# Fitting a minibinder to a bacterial DNA polymerase beta subunit

How can one small protein cover exposed hydrocarbon while also satisfying the charges and backbone groups beside it? That is the problem at this site on a bacterial DNA polymerase beta subunit, shown here as what may be a single domain. All structures and binding effects below come from computation, not laboratory measurement.

Target: MGTYKEVAIEMTTLSTNTISTASPLDIQRIVEICRHYGVAMVGLFGSQARGTANAQSDIDLLVRFAAPTSLLKAIALEQELETALGRHVDLLTEAALNPYLRANIISDLRVLYEAI

Starting binder: NKIYYIFRQLMGEFIEEDKKVLDAIFKWVLKDGSGKMPKETVKLISDKLAKKGKKLFDPKNPEELVELVKEWFLKRLKKLAQ

Here is the predicted structure of the unmutated complex.
């Protein structure tokens, strides 16, 4: 049984409506979790953003932290998103992108949340 | 060459104390990334992560944290190398 310690997120009990009717993704949950971790911007890219995703597609997220973050905190964020969404999440940061990859990602980017 | 560039980019995102962890994993990848990580390297990484790791994950043993970070690092290298 290779399960990591369960992370209980009480914030999930506050999501009481289905504002997103046809979307396979719970955008509000993504934003809530990311804000709890101090994310200043989170955007969707890749197949999810292009509308070509299927049930087996990863969820590609680009984040910007307001300040350098801890390694374990970044890993915890990715795992919490995976648990909440029931899908594999690839979490990339703006700082990790080379200019070429950055241009490609930015062209597809659907910003879900950005502080000021 | 390309792998060194990717590593330098990852280093810029994290706090200074975590950079020692990333450096240790990267050195292991460069020498023998398909083999078993040396016990000395595992201990160094687990010691560095112990306080935060206990708080965030409550691991069963120190090796669990090392494996978690190793798997995350390898996944990131693969993704960014594409």
């Amino acid at each position: 049984m290779g399960t990591y310690k369960e992370v209980a997120i009480e914030m999930t009990t506050l999501s009481t409506n289905t504002i997103s009717t046809a979307s396979p993704l719970d955008i509000q949950r993504i934003v809530e979790i990311c804000r709890h971790y101090g994310v200043a911007m989170v955007g969707l890219f890749g197949s999810q953003a292009r509308g070509t995703a299927n049930a087996q597609s990863d969820i590609d997220l680009l984040v910007r932290f307001a300040a350098p973050t801890s390694l374990l905190k970044a890993i915890a964020l990715e795992q919490e998103l995976e648990t909440a969404l029931g899908r594999h999440v690839d979490l990339l940061t703006e700082a990790a992108l080379n200019p070429y990859l950055r241009a490609n990602i930015i062209s597809d980017l659907r910003v879900l949340y950005e502080a000021i | 060459n390309k792998i060194y560039y990717i590593f330098r980019q990852l280093m810029g995102e994290f706090i200074e104390e975590d950079k020692k962890v990333l450096d240790a994993i990267f050195k292991w990848v460069l020498k023998d990334g398909s083999g078993k990580m040396p016990k000395e390297t595992v201990k160094l990484i687990s010691d560095k992560l112990a306080k935060k790791g206990k708080k965030l994950f409550d691991p069963k043993n120190p090796e669990e944290l090392v494996e978690l970070v190793k798997e995350w690092f390898l996944k990131r290298l693969k993704k960014l190398a594409q």

Each trial mutates the running best, initially this 82-residue minibinder. Mutations always refer to the binder.

## L10V and E64A

Binder L10, in helix 1, grazes target A96, while E64, in helix 4, has no steady contact. Are L10V and E64A together expected to enhance or reduce affinity?

To reduce it greatly. The variant has no reliably modelled pose, so contacts cannot explain the loss or assign it to either mutation.

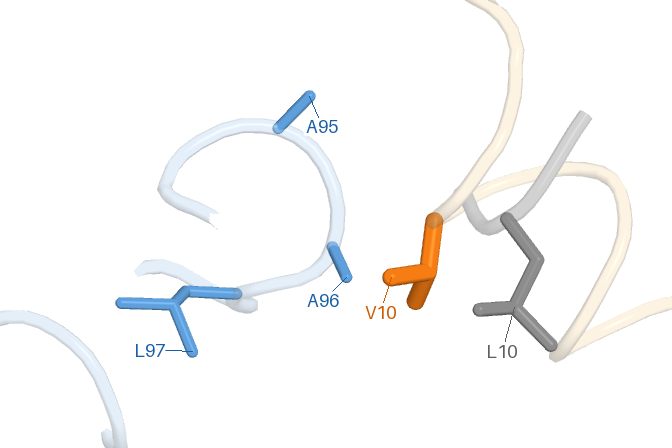
L10V laid onto the earlier design's pose near target A95, A96 and L97, with the old side chain gray, the new one orange and target residues blue. Dashes in these pictures mark polar contacts in a single prediction; the description keeps to bonds found in a majority of the models.

## V21W

Binder V21, in helix 2, only brushes target L71. Is the V21W variant predicted to bind more tightly than the running best?

No, far less tightly. Tryptophan reaches L71, but binder F14 loses its packing against target T69, and binder I15 its backbone hydrogen bond to that residue. The bulky ring probably displaces the neighboring binder loop.

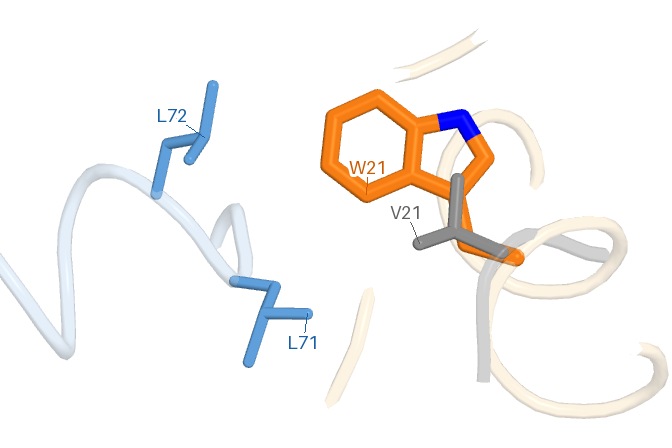
V21W beside target L71 and L72.

## F14W and K52R

The binder's loop residue F14 lies against target T69, S70, L71 and A74, and K52, in helix 3, touches target S70. Do F14W and K52R weaken or strengthen the modelled association?

They do neither. W14 keeps those partners and adds target T93, while R52 hydrogen-bonds to S70. Position 14 apparently has room for a larger ring, though contacts lost elsewhere may offset any gain.

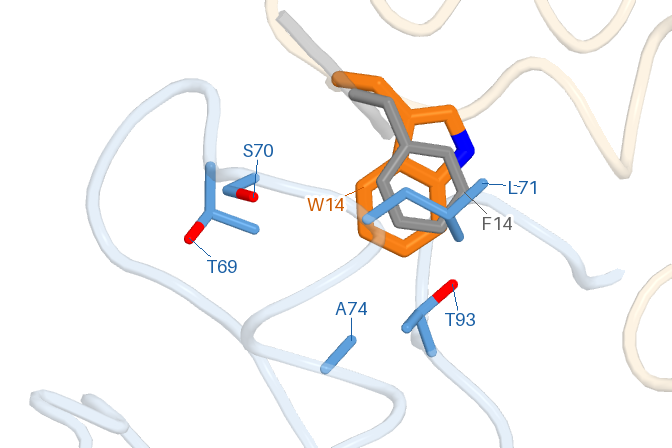
F14W with target T69, S70, L71, A74 and T93.

## K52Y and D58Q

Binder K52 rests on target S70, and the loop residue D58 has no lasting partner. With K52Y and D58Q, is predicted binding better, worse or tied?

Worse. Y52 leaves S70 for target L72, and Q58 still touches nothing steadily. Losing the polar neighbor of S70 may matter, but so may removing the charge at 58.

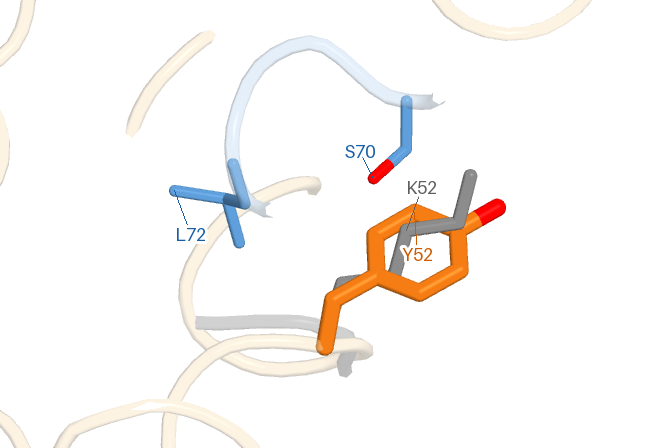
K52Y near target S70 and L72.

## Q9N

Binder Q9, in helix 1, packs against target A96. In brief, what is Q9N predicted to do to binding?

Improve it, and Q9N joins the running best. The shorter amide only skims target A95 and A96, while binder L56 gains target K73. Helix 1 may settle more comfortably, though the contacts offer no clear explanation.

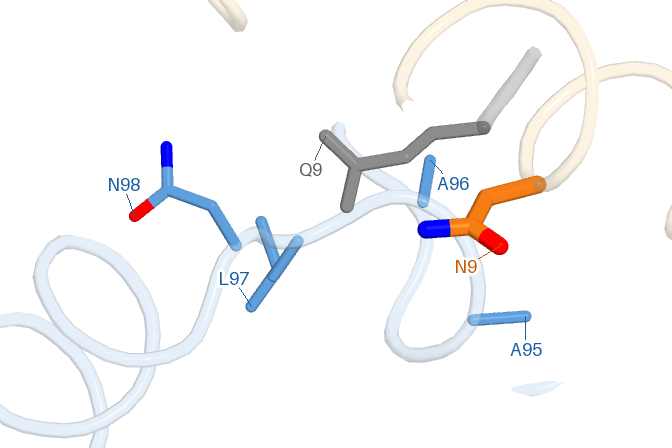
Q9N beside target A95, A96, L97 and N98.

## L49W and L68I

Binder L49, in helix 3, covers target L72, and binder L68, in helix 4, covers target I75. Should L49W with L68I enhance or reduce computed affinity?

They are expected to reduce it sharply. Both replacements make only glancing contact, and binder V69 loses target L71. All these side chains are hydrophobic, so the likely problem is shape: a broad indole and a beta-branched isoleucine may not fit where leucines do.

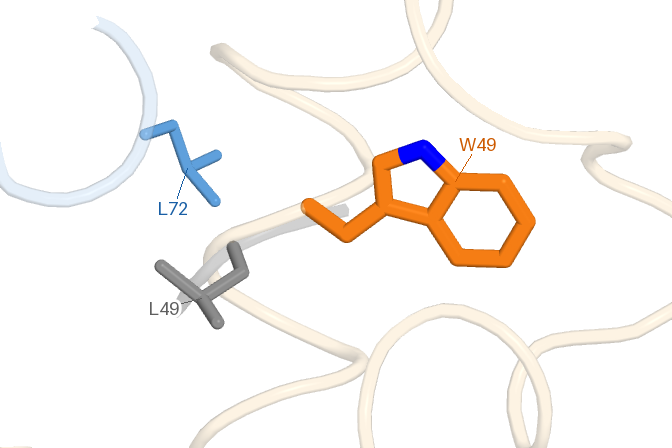
L49W near target L72.

## F14L and Q82R

Binder F14 spans target T69, S70, L71 and A74, whereas the binder's terminal Q82 has no steady contact. Does the F14L, Q82R variant bind more tightly in the model?

No, much less tightly. L14 retains only L71, binder L22 loses that same partner, and R82 finds none. Given the tolerance for tryptophan, position 14 seems to need a broad aromatic face, although Q82R may contribute.

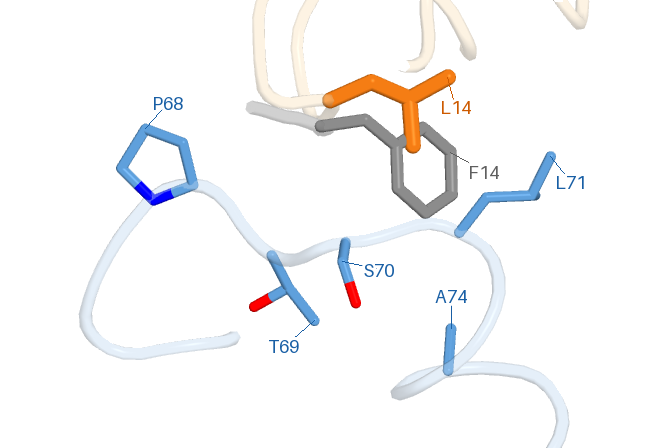
F14L with target P68, T69, S70, L71 and A74.

## E13Y and I15T

Binder E13, in helix 1, touches target T93 and A95, and the loop residue I15 lies along target P68, T69 and S70. Both form backbone hydrogen bonds with T69. Do E13Y and I15T weaken or strengthen the predicted association?

They weaken it. Y13 keeps its backbone bond and A95 but loses T93, and T15 hardly reaches T69. The smaller, more polar threonine probably covers this target loop poorly.

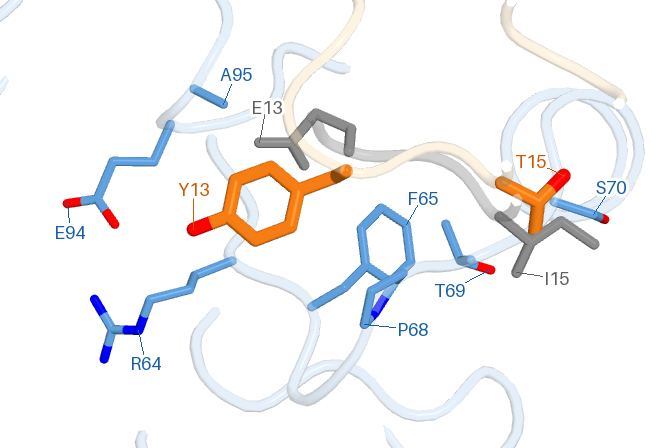
E13Y and I15T near target P68, T69, S70 and A95.

## I15T and L49M

Binder I15 lines the target's P68–S70 loop, and binder L49 meets target L72. Does pairing I15T with L49M rate as better, worse or a tie in predicted binding?

Far worse. M49 reaches both target L71 and L72, but T15 retains only its backbone bond to target T69. That bond seemingly cannot replace the lost packing, though the flexible methionine may carry its own cost.

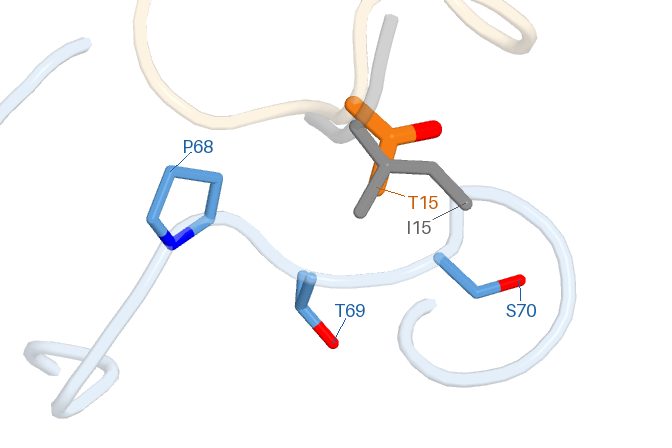
I15T beside target P68, T69 and S70.

## E13R and I15P

Binder E13 and I15 both pair their backbones with target T69, while their side chains rest on the surrounding surface. How do E13R and I15P affect computed binding?

They leave it about the same. Both backbone bonds disappear, R13 touches target A95, and P15 touches target S70. The contacts do not explain the tie. Perhaps proline stiffens the binder loop enough to compensate.

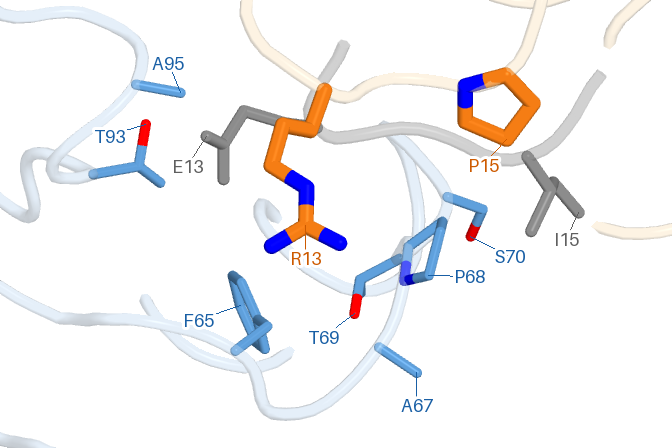
E13R and I15P near target P68, T69, S70, T93 and A95.

## R76K and K79R

In helix 4, binder R76 forms a salt bridge with target E78 and hydrogen-bonds to the backbone of target L91. Binder K79 bridges to target D90 and packs against target L92. Are R76K and K79R expected to raise or lower affinity?

To raise it, and both are carried forward. K76 keeps the arginine's partners and adds D90, which binder K75 gives up. R79 preserves the lysine's contacts. The compact lysine tip may fit better between the two acids, but neither mutation is tested alone.

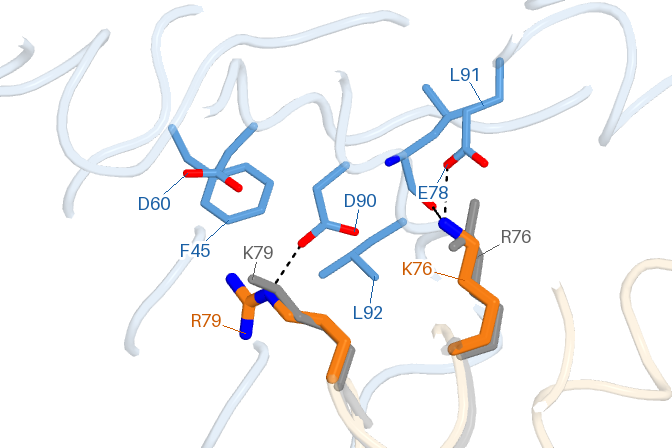
R76K and K79R with target E78, D90, L91 and L92.

## L10V and L22M

Binder L10 lightly touches target A96, and L22, in helix 2, packs against target L71. Is the L10V, L22M variant predicted to hold the target more tightly than the running best?

No, less tightly. The contacts stay the same and so reveal no cause. Both trials containing L10V lose ground, hinting that valine, a poorer helix former, is unwelcome there.

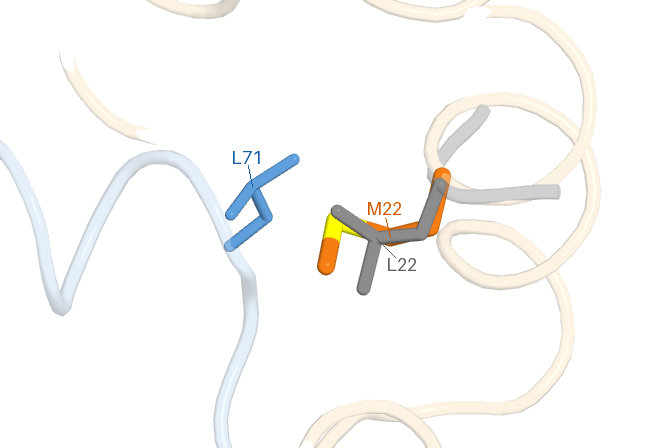
L22M beside target L71.

## K76H

Binder K76 links target E78, D90 and the L91 backbone. Does K76H weaken or strengthen the computed association?

It weakens it. Histidine retains the hydrogen bond to L91 and touches target L92, but both salt bridges vanish. A shorter, mostly neutral side chain is probably a poor match for these carboxylates.

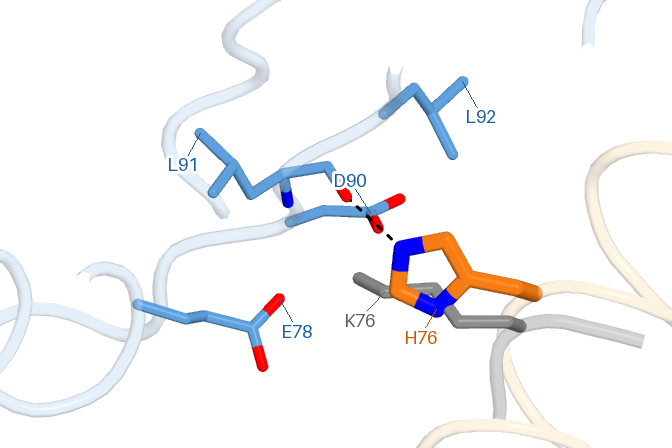
K76H with target E78, D90, L91 and L92.

## I15K and D18Y

Binder I15 covers target P68 through S70, and D18, in helix 2, touches target L71 and hydrogen-bonds to its backbone. Do I15K and D18Y make predicted binding better, worse or no different?

Worse. K15 loses S70. Y18 hydrogen-bonds to S70 and spreads across target L71 and L72, but gives up the backbone bond. Aspartate may cap the start of this target helix in a way that extra packing cannot replace.

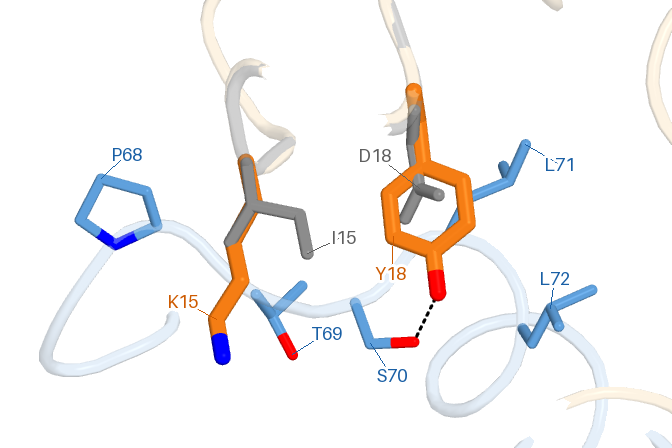
I15K and D18Y along target P68 through L72.

## L22E and L56Y

Binder L22 contacts target L71, and L56, in helix 3, contacts target L72 and K73. In short, what do L22E and L56Y do to modelled binding?

They impair it severely. Y56 adds target Y37 and A76, but E22 loses contact, and the hydrogen bonds from binder E13 to target T69 and binder D18 to target L71 break. A carboxylate beside the nonpolar L71 is a plausible cause, as is crowding by tyrosine.

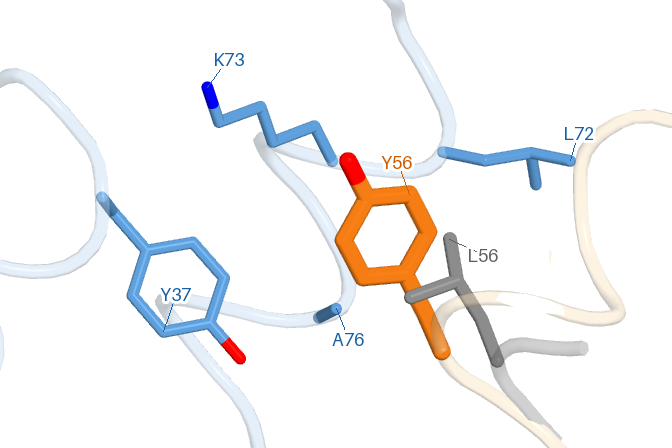
L56Y with target Y37, L72, K73 and A76.

## F57L and L80R

Binder F57, in helix 3, covers target L72, I75 and A76, while L80, in helix 4, touches target L92 and A96. Are F57L and L80R expected to enhance or reduce affinity?

To reduce it greatly. L57 no longer reaches L72, and R80 loses L92 while gaining a hydrogen bond to the A96 backbone. Both give up hydrophobic coverage, which that bond probably cannot repay.

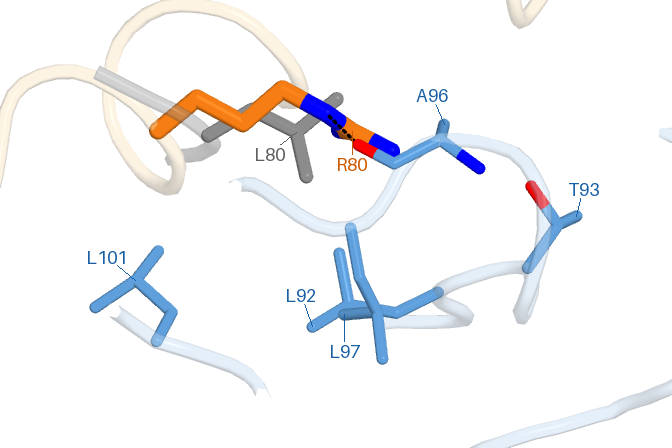
L80R near target L92, A96 and L97.

## K76A

Binder K76 sits between target E78 and D90 and bonds to the backbone of target L91. Is the K76A variant predicted to bind more tightly?

No, far less tightly. Alanine reaches none of these partners. Since histidine keeps the backbone bond and costs less, both the charge and that hydrogen bond appear to count.

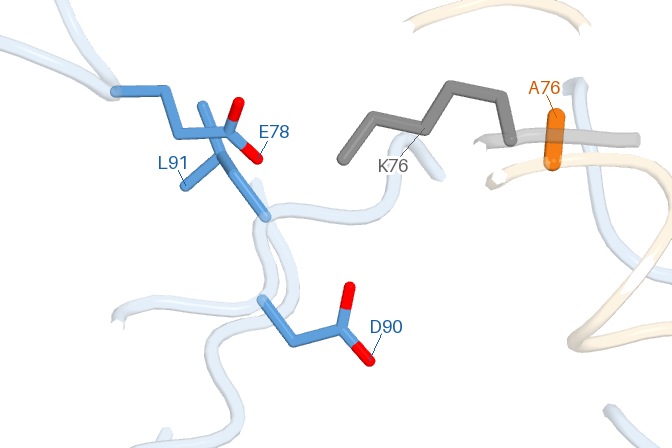
K76A near target E78, D90 and L91.

## E13S and K52E

Binder E13 touches target T93 and A95 and bonds to the backbones of target T69 and A95. Binder K52 now rests on target L72. Do E13S and K52E weaken or strengthen the predicted association?

They strengthen it, and both enter the running best. S13 gives up A95, keeps the T69 bond and hydrogen-bonds to T93. E52 keeps L72 and hydrogen-bonds to target S70. Either new bond to a target hydroxyl could contribute, although R52 also bonded to S70 in a variant that only tied.

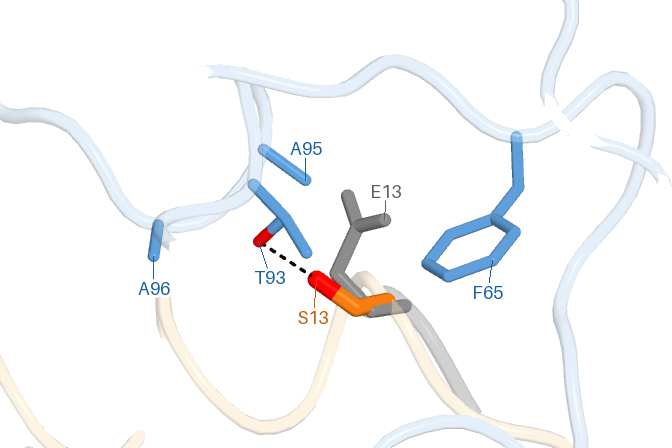
E13S with target F65, T93, A95 and A96.

## I15T and W72F

Binder I15 lies along target P68, T69 and S70, and binder W72, in helix 4, covers target L71 and I75. With I15T and W72F, is computed binding better, worse or tied?

Far worse. T15 only grazes T69 and S70. The phenylalanine keeps both partners and adds target E78, but binder L68 loses target I75. Every variant containing I15T fares worse, which casts suspicion on threonine, though the smaller ring may also loosen the packing.

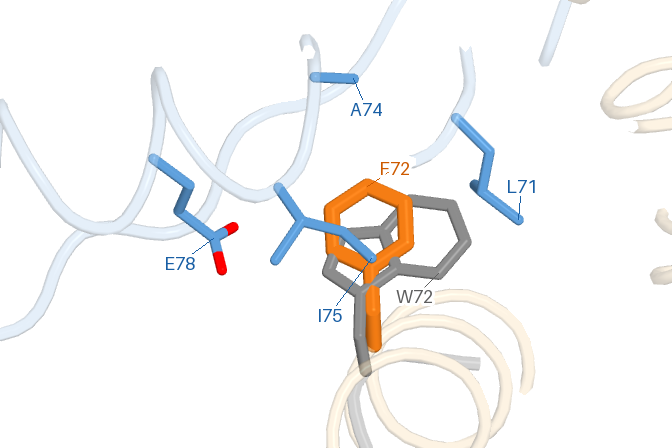
W72F with target L71, A74, I75 and E78.

## What this target wants from a binder

The overall best design carries Q9N, E13S, K52E, R76K and K79R. Its modelled interface is confident, and it is predicted to bind far better than the start.

Final binder: NKIYYIFRNLMGSFIEEDKKVLDAIFKWVLKDGSGKMPKETVKLISDKLAKEGKKLFDPKNPEELVELVKEWFLKKLKRLAQ

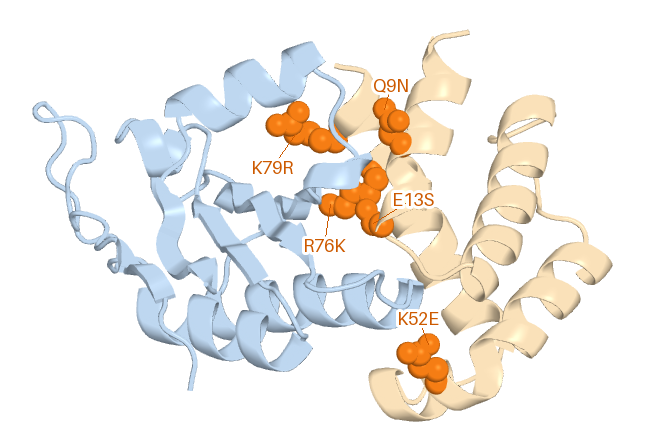
The final complex, with the target pale blue, the binder pale orange and side chains that differ from the start as orange spheres.

The predictions favor close-fitting hydrophobic cover for target L71, L72 and I75, supplied by binder L22, L49, L56, F57, L68, V69 and W72. Along the target's P68–S70 loop, they favor an aromatic at binder position 14 and isoleucine at 15, with proline tolerated alongside E13R.

At the rim, they favor short polar residues at binder positions 9 and 13, aspartate at 18 for the target L71 backbone, and glutamate at 52 for target S70. Target E78 and D90 call for long, positive side chains at binder positions 75, 76 and 79. The evidence is clearest for lysine at 76, since most other preferences rest on paired mutations.

The predictions argue against tryptophan at binder position 21 or 49, valine at 10, threonine at 15, a charge at 22 or 80, smaller side chains at 14, 57 or 72, and any loss of the positive charge at 76.